Nanobody mutations against a DUF5615 domain protein

The target is a DUF5615 domain-containing protein from Neopusillimonas: MPEHKLFIDECLSPKLVQHAIKAGFYHTTCVRDRGLSGISDAKLAQLLAKENYILITHNSIDFRGHPPGSGGLYKHLAIHSGLICLNSELTISRAIMTELFSAALNKLIELPDLINHAMEVTLKADHTIEIMIYELSSHSDF

The starting nanobody, numbered sequentially along its chain: QVQLVESGGGLVQAEGSLRLSCLVSGDVLSYYSMGWYRQAPGKQREFVARITFEDDTFYADSVRGRFTISKDNSKKTLYLQMGSLQPEDTAVYYCRLNNYRGYWGQGTQVTVSS

Here is the predicted structure of the unmutated complex.
Amino acid sequence: MPEHKLFIDECLSPKLVQHAIKAGFYHTTCVRDRGLSGISDAKLAQLLAKENYILITHNSIDFRGHPPGSGGLYKHLAIHSGLICLNSELTISRAIMTELFSAALNKLIELPDLINHAMEVTLKADHTIEIMIYELSSHSDF
Amino acid sequence: QVQLVESGGGLVQAEGSLRLSCLVSGDVLSYYSMGWYRQAPGKQREFVARITFEDDTFYADSVRGRFTISKDNSKKTLYLQMGSLQPEDTAVYYCRLNNYRGYWGQGTQVTVSS
């Protein structure tokens, strides 16, 4: 089992920690469990890069810009362990976010790491799930 | 590799009922969302229903209230209970594993006569 360290952002349900641990991601944690409630996105990005956590969030614009990859906090990091963005073209709900989270984990199992990359997991209007992975770091401008 | 085998299609009279089954290889129903799609001759494949691994369900507007998606994890089977069938429900019905690779079954024909 890959040793991916996952950090669940405050915008997502803490129940996803238990889901990830059950799926074999034993180092999964979240904002609440780390006592980081109210931490700024900038401080969170720096902390997670330093501690080698993959950030999982629904609230992605501040971390990777709009359009995806055009900016955001992760574009200013020289090295980070990865960013996973959960997106929906349909109504957003806890059930849909859980579904997209599971799809992200299933893809992540196939990867050795997500270093300096972002993964976009999107529920499309036709009810299919699309995954796109791209480089995102201070070195990705070229 | 995941294999998906649909069954239960056939000819049915309008207003009738039919239950489709999709036998799934492996223990995927506990971890992945699954869905039903259909394709009528000369038309694009369209979404019918989806069930998440936590049993949340979603339906196309055209089938809401008439069709019910369900699953049985112990039998590794996805179901579609179709009621109040109409001629416009005539199509090949496909089950789909809703992961990023998107595995499809081979389909089962449903024909609704007037």
């Amino acid at each position: 089992m890959p040793e991916h360290k996952l950090f669940i952002d405050e915008c997502l349900s803490p129940k996803l920690v238990q889901h990830a641990i059950k799926a074999g991601f034993y180092h999964t944690t979240c904002v609440r469990d780390r006592g980081l409630s109210g931490i700024s996105d900038a401080k969170l990005a720096q902390l997670l890069a330093k501690e080698n956590y993959i950030l999982i969030t629904h609230n992605s614009i501040d971390f990777r810009g709009h359009p995806p990859g055009s900016g955001g906090l992760y574009k200013h990091l020289a090295i980070h362990s990865g960013l996973i963005c959960l997106n929906s073209e349909l109504t957003i709900s806890r059930a849909i976010m859980t579904e997209l989270f599971s799809a992200a984990l299933n893809k992540l199992i196939e990867l050795p790491d997500l270093i300096n990359h972002a993964m976009e997991v999107t529920l499309k209007a036709d009810h299919t799930i699309e995954i796109m992975i791209y480089e995102l770091s201070s070195h990705s401008d070229f | 590799q995941v294999q998906l085998v649909e069954s239960g299609g056939g000819l049915v009279q309008a207003e009738g009922s039919l239950r489709l089954s999709c036998l799934v290889s492996g223990d995927v129903l506990s971890y992945y969302s699954m869905g039903w799609y259909r394709q009528a001759p000369g038309k694009q494949r369209e979404f019918v229903a989806r069930i998440t691994f936590e049993d949340d369900t979603f339906y196309a507007d055209s089938v809401r209230g008439r069709f019910t998606i369900s699953k049985d994890n112990s039998k590794k089977t996805l179901y579609l209970q179709m009621g109040s069938l109409q001629p416009e429900d005539t199509a090949v019905y496909y089950c789909r594993l809703n992961n990023y690779r998107g595995y499809w079954g081979q389909g089962t024909q449903v024909t609704v006569s007037s």

All structures and binding effects here are computed predictions, not experimental measurements.

Mutant 1. Q: What does S33D+R50A, in CDR1 and CDR2, do to the starting design? A: It is predicted to diminish binding sharply, and the model cannot place the mutant reliably. Originally, Ser33 hydrogen-bonds to the target's Glu99, while Arg50 forms a salt bridge with that glutamate, hydrogen-bonds to His127 and rests against Leu123. Removing the positive charge and adding a negative one probably turns attraction into repulsion. The starting design remains the current lead.

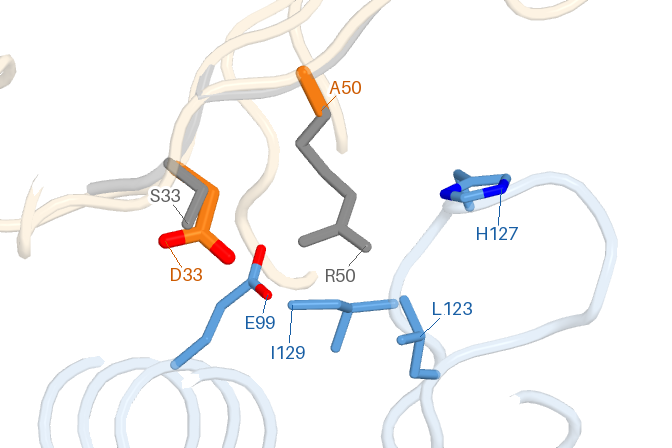
S33D+R50A overlaid on the earlier pose near target Glu99, Leu123 and His127, with old side chains gray, new ones orange and target residues blue. Only one of the repeated predictions is pictured each time, with dashes for its possible hydrogen bonds; only those that persist from model to model count as bonds in the text.

Mutant 2. Q: How does Y31P+R50Y fare in those same loops? A: This pair is predicted to destabilize the complex greatly, leaving no dependable pose. Tyr31 makes a backbone hydrogen bond to the target's Ser102, and proline, which lacks a backbone NH, could disturb the loop. Tyrosine at 50 cannot supply the salt bridge to the target's Glu99. Either change could be responsible.

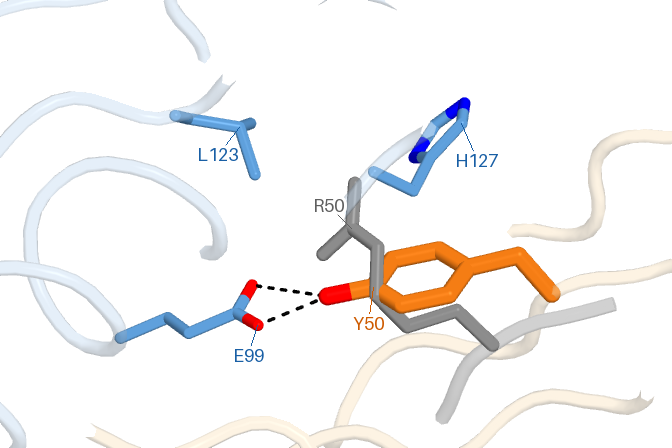
R50Y with target Glu99, Leu123 and His127.

Mutant 3. Q: What about Y31R+R50Q? A: Again the mutations are predicted to diminish binding severely, with no convincing placement on the target. Glutamine can donate hydrogen bonds, but it is shorter than arginine and neutral. The new Arg31 preserves the binder's net charge, which suggests that where the charge sits matters.

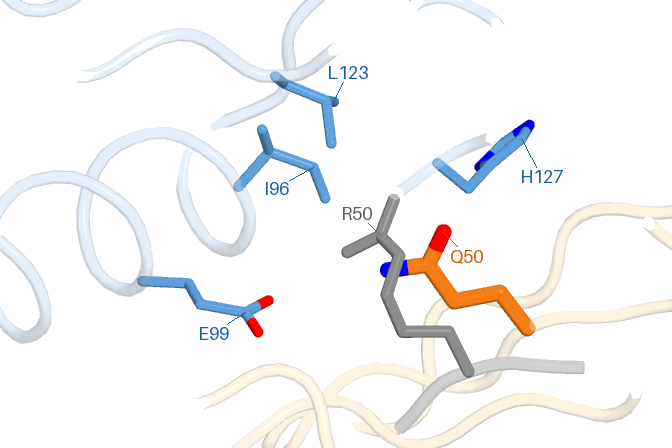
R50Q beside target Ile96, Glu99, Leu123 and His127.

Mutant 4. Q: What follows from S33Y+N98K, in CDR1 and CDR3? A: The complex is predicted to be strongly destabilized, and its arrangement becomes uncertain. In the current lead, Asn98 hydrogen-bonds to the target backbone at His127 and Ile129, in a region of strands. Lysine replaces that compact amide with a long, charged chain, while tyrosine may crowd the target's Glu99 where the small Ser33 fits.

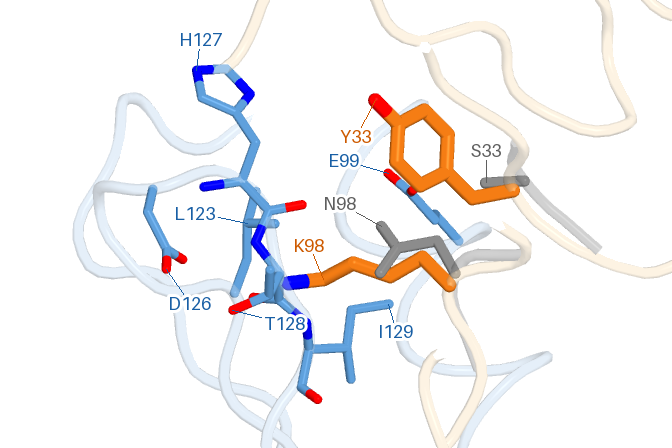
S33Y+N98K overlaid on the earlier pose, near target Glu99, His127, Thr128 and Ile129.

Mutant 5. Q: And E54Y+N98S, in CDR2 and CDR3? A: These are predicted to diminish binding heavily, and no trustworthy pose emerges. Glu54 only grazes the target's Thr98, so it has little contact to lose. Serine may be too short to reach the target backbone as Asn98 does, although the new Tyr54 cannot be ruled out as the cause.

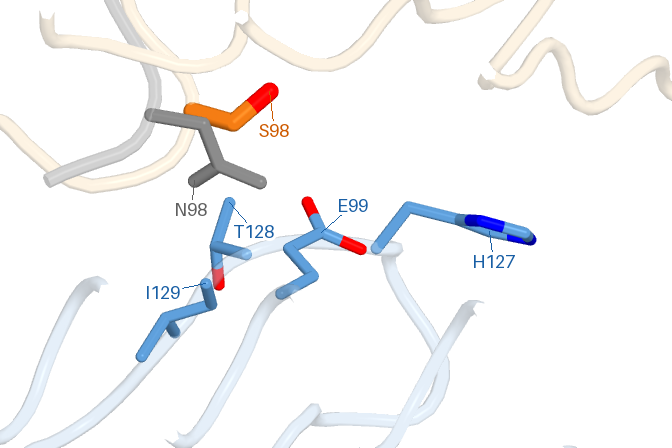
N98S with target Glu99, His127, Thr128 and Ile129.

Mutant 6. Q: What happens with R50Y+E54V, both in CDR2? A: The pair is predicted to destabilize the complex badly, again without a reliable pose. Valine replaces a peripheral glutamate, while tyrosine removes the salt bridge to the target's Glu99. Losing Arg50 has now gone poorly alongside several different mutations, making it the likely common cause.

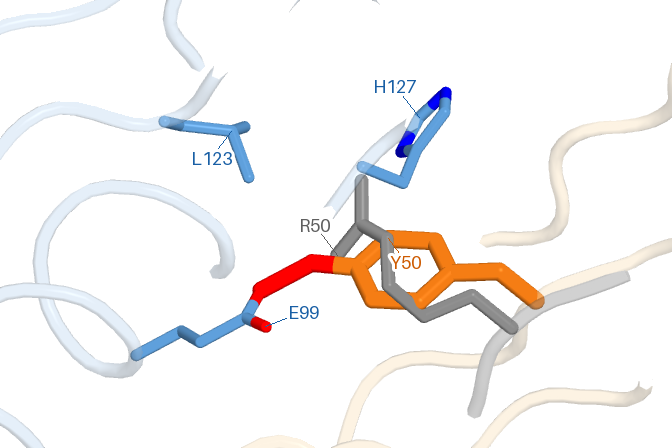
R50Y next to target Glu99, Leu123 and His127.

Mutant 7. Q: Where does Y31F+F53Q, in CDR1 and CDR2, take us? A: It is predicted to boost binding greatly and becomes the current lead. The backbone hydrogen bond at position 31 moves from the target's Ser102 to Asn106, against which Phe31 also rests. Phe53 lay against the target's His19 and Ser102; Gln53 keeps the Ser102 contact and hydrogen-bonds to the backbone of Glu99. The binder's Tyr32 gains the target's Ala103, and framework Tyr37 bonds to the Thr128 backbone. Asn98 loses its bond to the target's His127, and Tyr100 trades Glu110 for Ile133. A better fit along the helix seems plausible, but neither mutation can be credited alone.

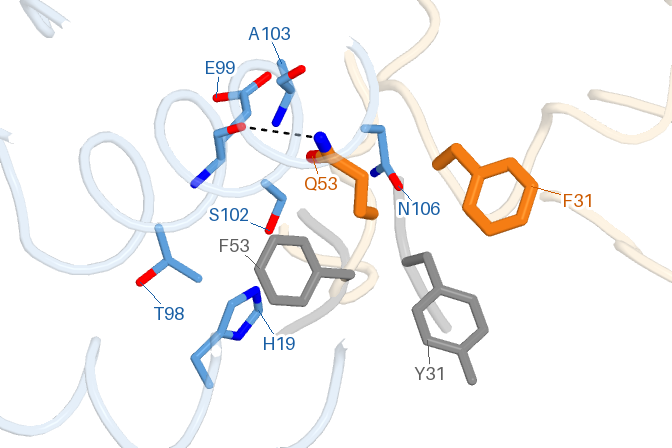
Y31F+F53Q with target His19, Glu99, Ser102 and Asn106.

Mutant 8. Q: What does N98D+N99S, in CDR3, do to this lead? A: Binding is predicted to be much diminished. Asp98 keeps the hydrogen bond to the target's Ile129 backbone but loses contact with Thr128, and Ser99 gives up the faint contacts of Asn99. Tyr37 also loses its bonds to the target backbone at Asp126 and Thr128. Aspartate resembles asparagine in shape, so its charge may be the difficulty.

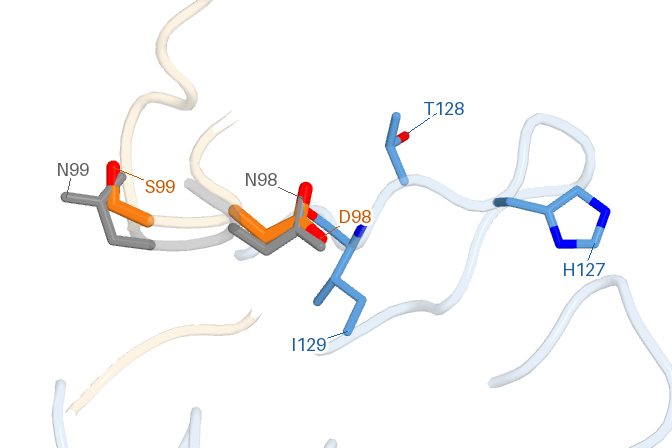
N98D+N99S near target His127, Thr128 and Ile129.

Mutant 9. Q: What about N98R by itself? A: It is predicted to destabilize the complex severely, and the model finds no credible pose. With only one mutation, the effect belongs to position 98. Arginine is rich in hydrogen-bond donors, but is probably too large for the place Asn98 occupies against the target's Thr128 and Ile129.

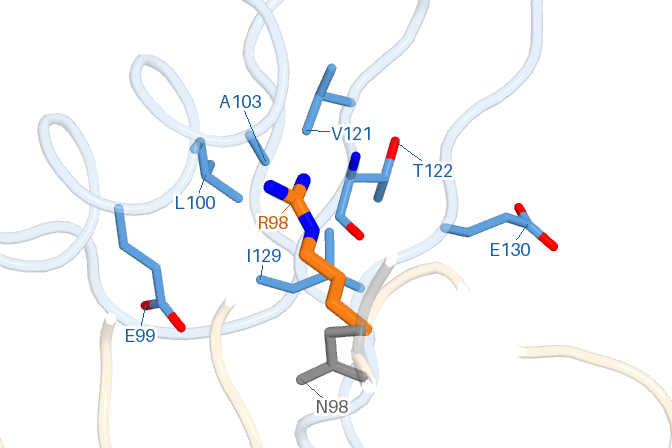
N98R overlaid on the earlier pose, among target residues including Glu99, Ala103, Val121 and Ile129.

Mutant 10. Q: How does S30R+N99S, in CDR1 and CDR3, compare? A: This pair is predicted to stabilize the complex and becomes the current lead. Neither serine nor arginine at 30 touches the target consistently, and Ser99 merely brushes the target's Ile131, where Asn99 brushed Ile129 too. The contacts do not explain the gain. Since N99S is tolerated here, suspicion in mutant 8 falls on N98D.

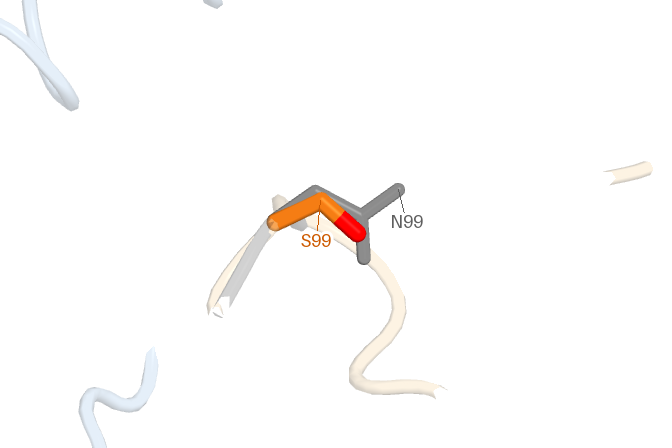
N99S, with no target residue close enough to be drawn.

Mutant 11. Q: What is the effect of E54L+Y100Q, in CDR2 and CDR3? A: It is predicted to diminish binding substantially. Leu54 settles against the target's His19 and Thr98, which glutamate only skimmed. Tyr100 lay on the target's Lys107, Ile131 and Ile133; Gln100 hydrogen-bonds to Lys107 but no longer reaches Ile133, and Tyr37 loses its hold on Thr128. New hydrogen bonds, including one from Gln53 to the target's Ser102, apparently do not make up for these losses.

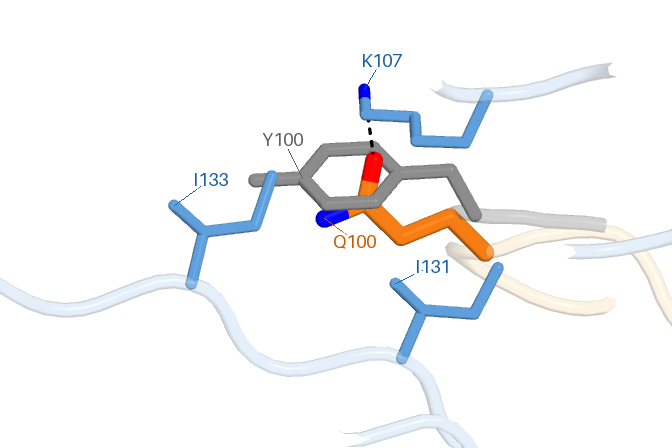
Y100Q with target Lys107, Ile131 and Ile133.

Mutant 12. Q: And N98Y+Y100W, both in CDR3? A: Together they are predicted to destabilize the complex considerably. Tyr98 bonds to the target backbone at His127 instead of Ile129, while Trp100 gains a hydrogen bond to the target's Glu110 and loses Ile133. In CDR1, Phe31 stops leaning on the target's Asn106 and Tyr32 leaves Ala103. The larger rings may nudge the binder out of position.

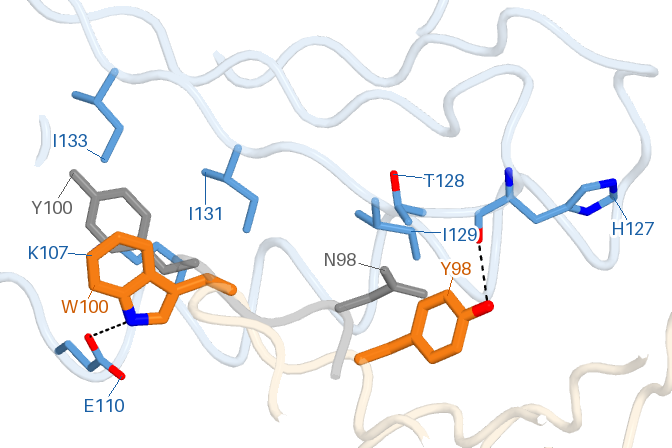
N98Y+Y100W with target Lys107, Glu110, His127, Ile129 and Ile133.

Mutant 13. Q: What comes of T52N+D56Y in CDR2? A: The mutant is predicted to diminish binding by a wide margin. Yet Asn52 touches the target's Glu99 just as threonine did, and Tyr56 touches Ala95 just as aspartate did. The contacts offer no explanation.

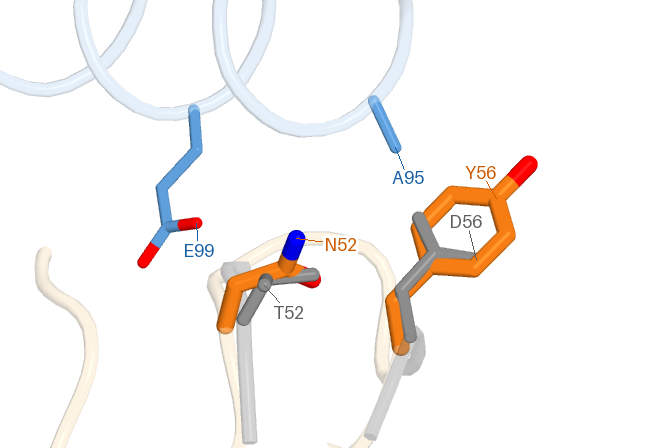
T52N+D56Y with target Ala95 and Glu99.

Mutant 14. Q: What does Y32W alone do in CDR1? A: It is predicted to boost binding and is carried into the current lead. Tyr32 rested on the target's Ala103 and Asn106; Trp32 keeps both and extends to Lys107 and Ile131. The broader indole ring thus spans from helix to strand, probably burying more nonpolar surface.

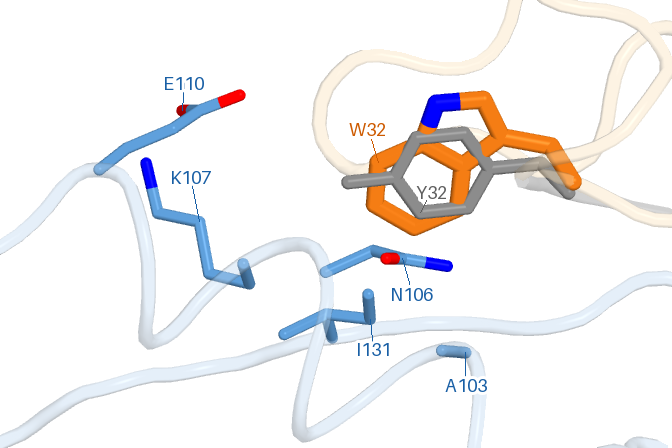
Y32W with target Ala103, Asn106, Lys107 and Ile131.

Mutant 15. Q: How about E54N+N98I, in CDR2 and CDR3? A: The complex is predicted to be markedly destabilized. Asn54 gains a hydrogen bond to the target's Ser102. Ile98 still lies against the target's Thr128 and Ile129, but its hydrocarbon side chain cannot hydrogen-bond, and the link to the Ile129 backbone disappears. Ser33 and Gln53 also sit less closely against the target's Glu99. Filling the space at 98 appears insufficient.

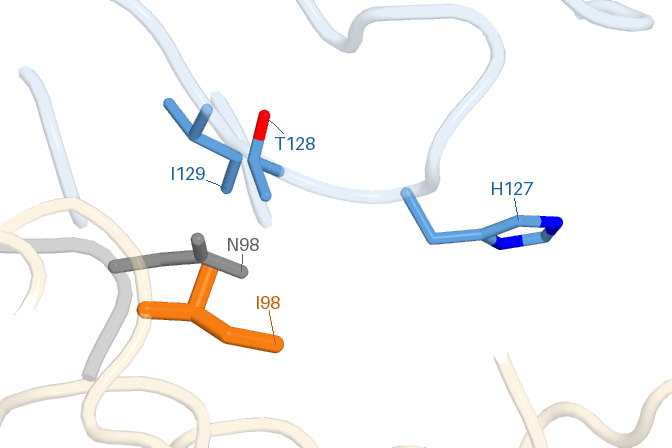
N98I with target His127, Thr128 and Ile129.

Mutant 16. Q: What happens with W32F in CDR1? A: This single mutation is predicted to diminish binding steeply. Phenylalanine retains the target's Asn106 but loses Ala103, Lys107 and Ile131. Tryptophan has now outperformed both tyrosine and phenylalanine, suggesting that the reach of the ring matters beyond simply being aromatic.

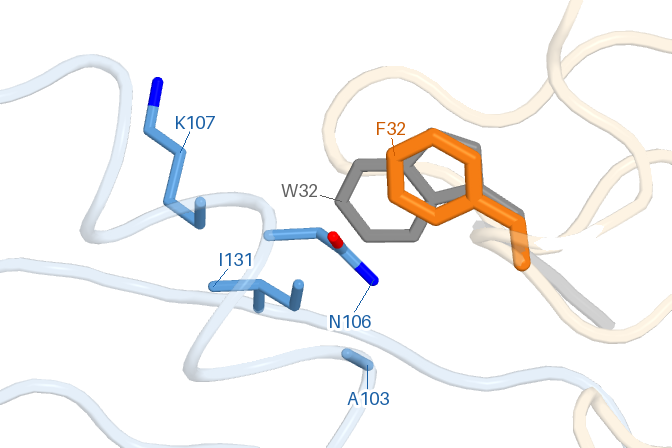
W32F with target Ala103, Asn106, Lys107 and Ile131.

Mutant 17. Q: How does T52S+Y100N, in CDR2 and CDR3, fare? A: It is predicted to destabilize the complex, though less than the preceding mutant. Ser52 preserves threonine's contact with the target's Glu99. In the current lead, Tyr100 covers the target's Lys107 and Ile131, whereas the short, polar Asn100 reaches only Lys107. Framework Trp104 also loses the target's Thr128. Reduced nonpolar contact is a plausible cause.

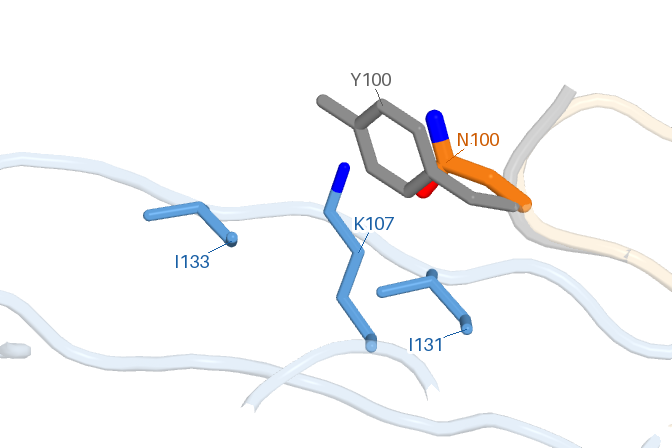
Y100N with target Lys107, Ile131 and Ile133.

Mutant 18. Q: What does F31S+Y100L do in CDR1 and CDR3? A: Binding is predicted to be greatly diminished. Ser31 keeps the backbone hydrogen bond to the target's Asn106 but loses the packing that Phe31 provided. Leu100 still touches the target's Lys107 and Ile131, yet Trp32 slips off Lys107 and Trp104 off Thr128. The lost rings may have supported neighbouring contacts, though their roles cannot be separated.

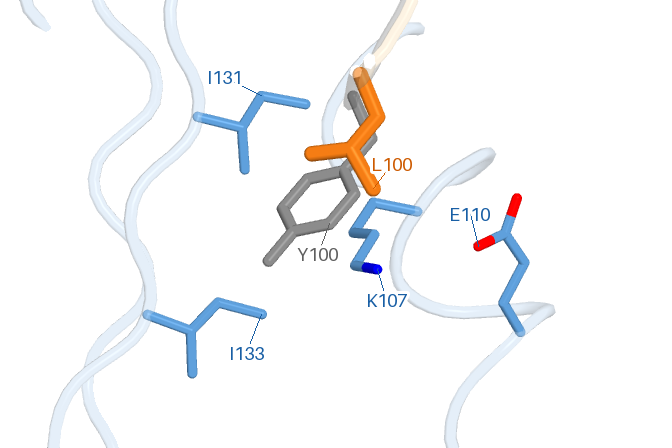
Y100L with target Lys107, Glu110, Ile131 and Ile133.

The best design is mutant 14, carrying S30R+Y31F+Y32W+F53Q+N99S. It has a confidently modelled interface and is predicted to bind far better than the starting nanobody.

Its sequence: QVQLVESGGGLVQAEGSLRLSCLVSGDVLRFWSMGWYRQAPGKQREFVARITQEDDTFYADSVRGRFTISKDNSKKTLYLQMGSLQPEDTAVYYCRLNSYRGYWGQGTQVTVSS

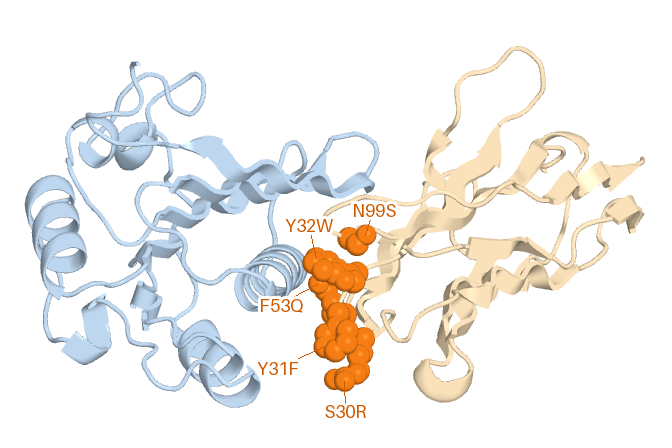
The whole final complex, with the target pale blue, the binder pale orange and side chains that differ from the start as orange spheres.

So what does this target want from a binder? Around its Glu99, the predictions favor a positive Arg50 and a small hydrogen-bonding Ser33, with Gln53 reaching the glutamate's backbone. Along its strands, they favor a compact, neutral amide at binder position 98, bonded to the Ile129 backbone, and framework Tyr37 bonded to the backbone from Asp126 to Thr128. Over the target's Ala103, Asn106, Lys107 and Ile131, they favor the rings of Phe31, Trp32 and Tyr100, with the clearest evidence for tryptophan at 32.

The predictions argue against replacing Asn98 or shrinking Trp32. Changes to Ser33, Arg50, Thr52, Glu54, Asp56 and Tyr100 also fare poorly, though only paired mutations test them. An added hydrogen bond or a larger side chain is no gain in itself: the favored changes leave the contacts with the target's Glu99 and strand backbone largely intact.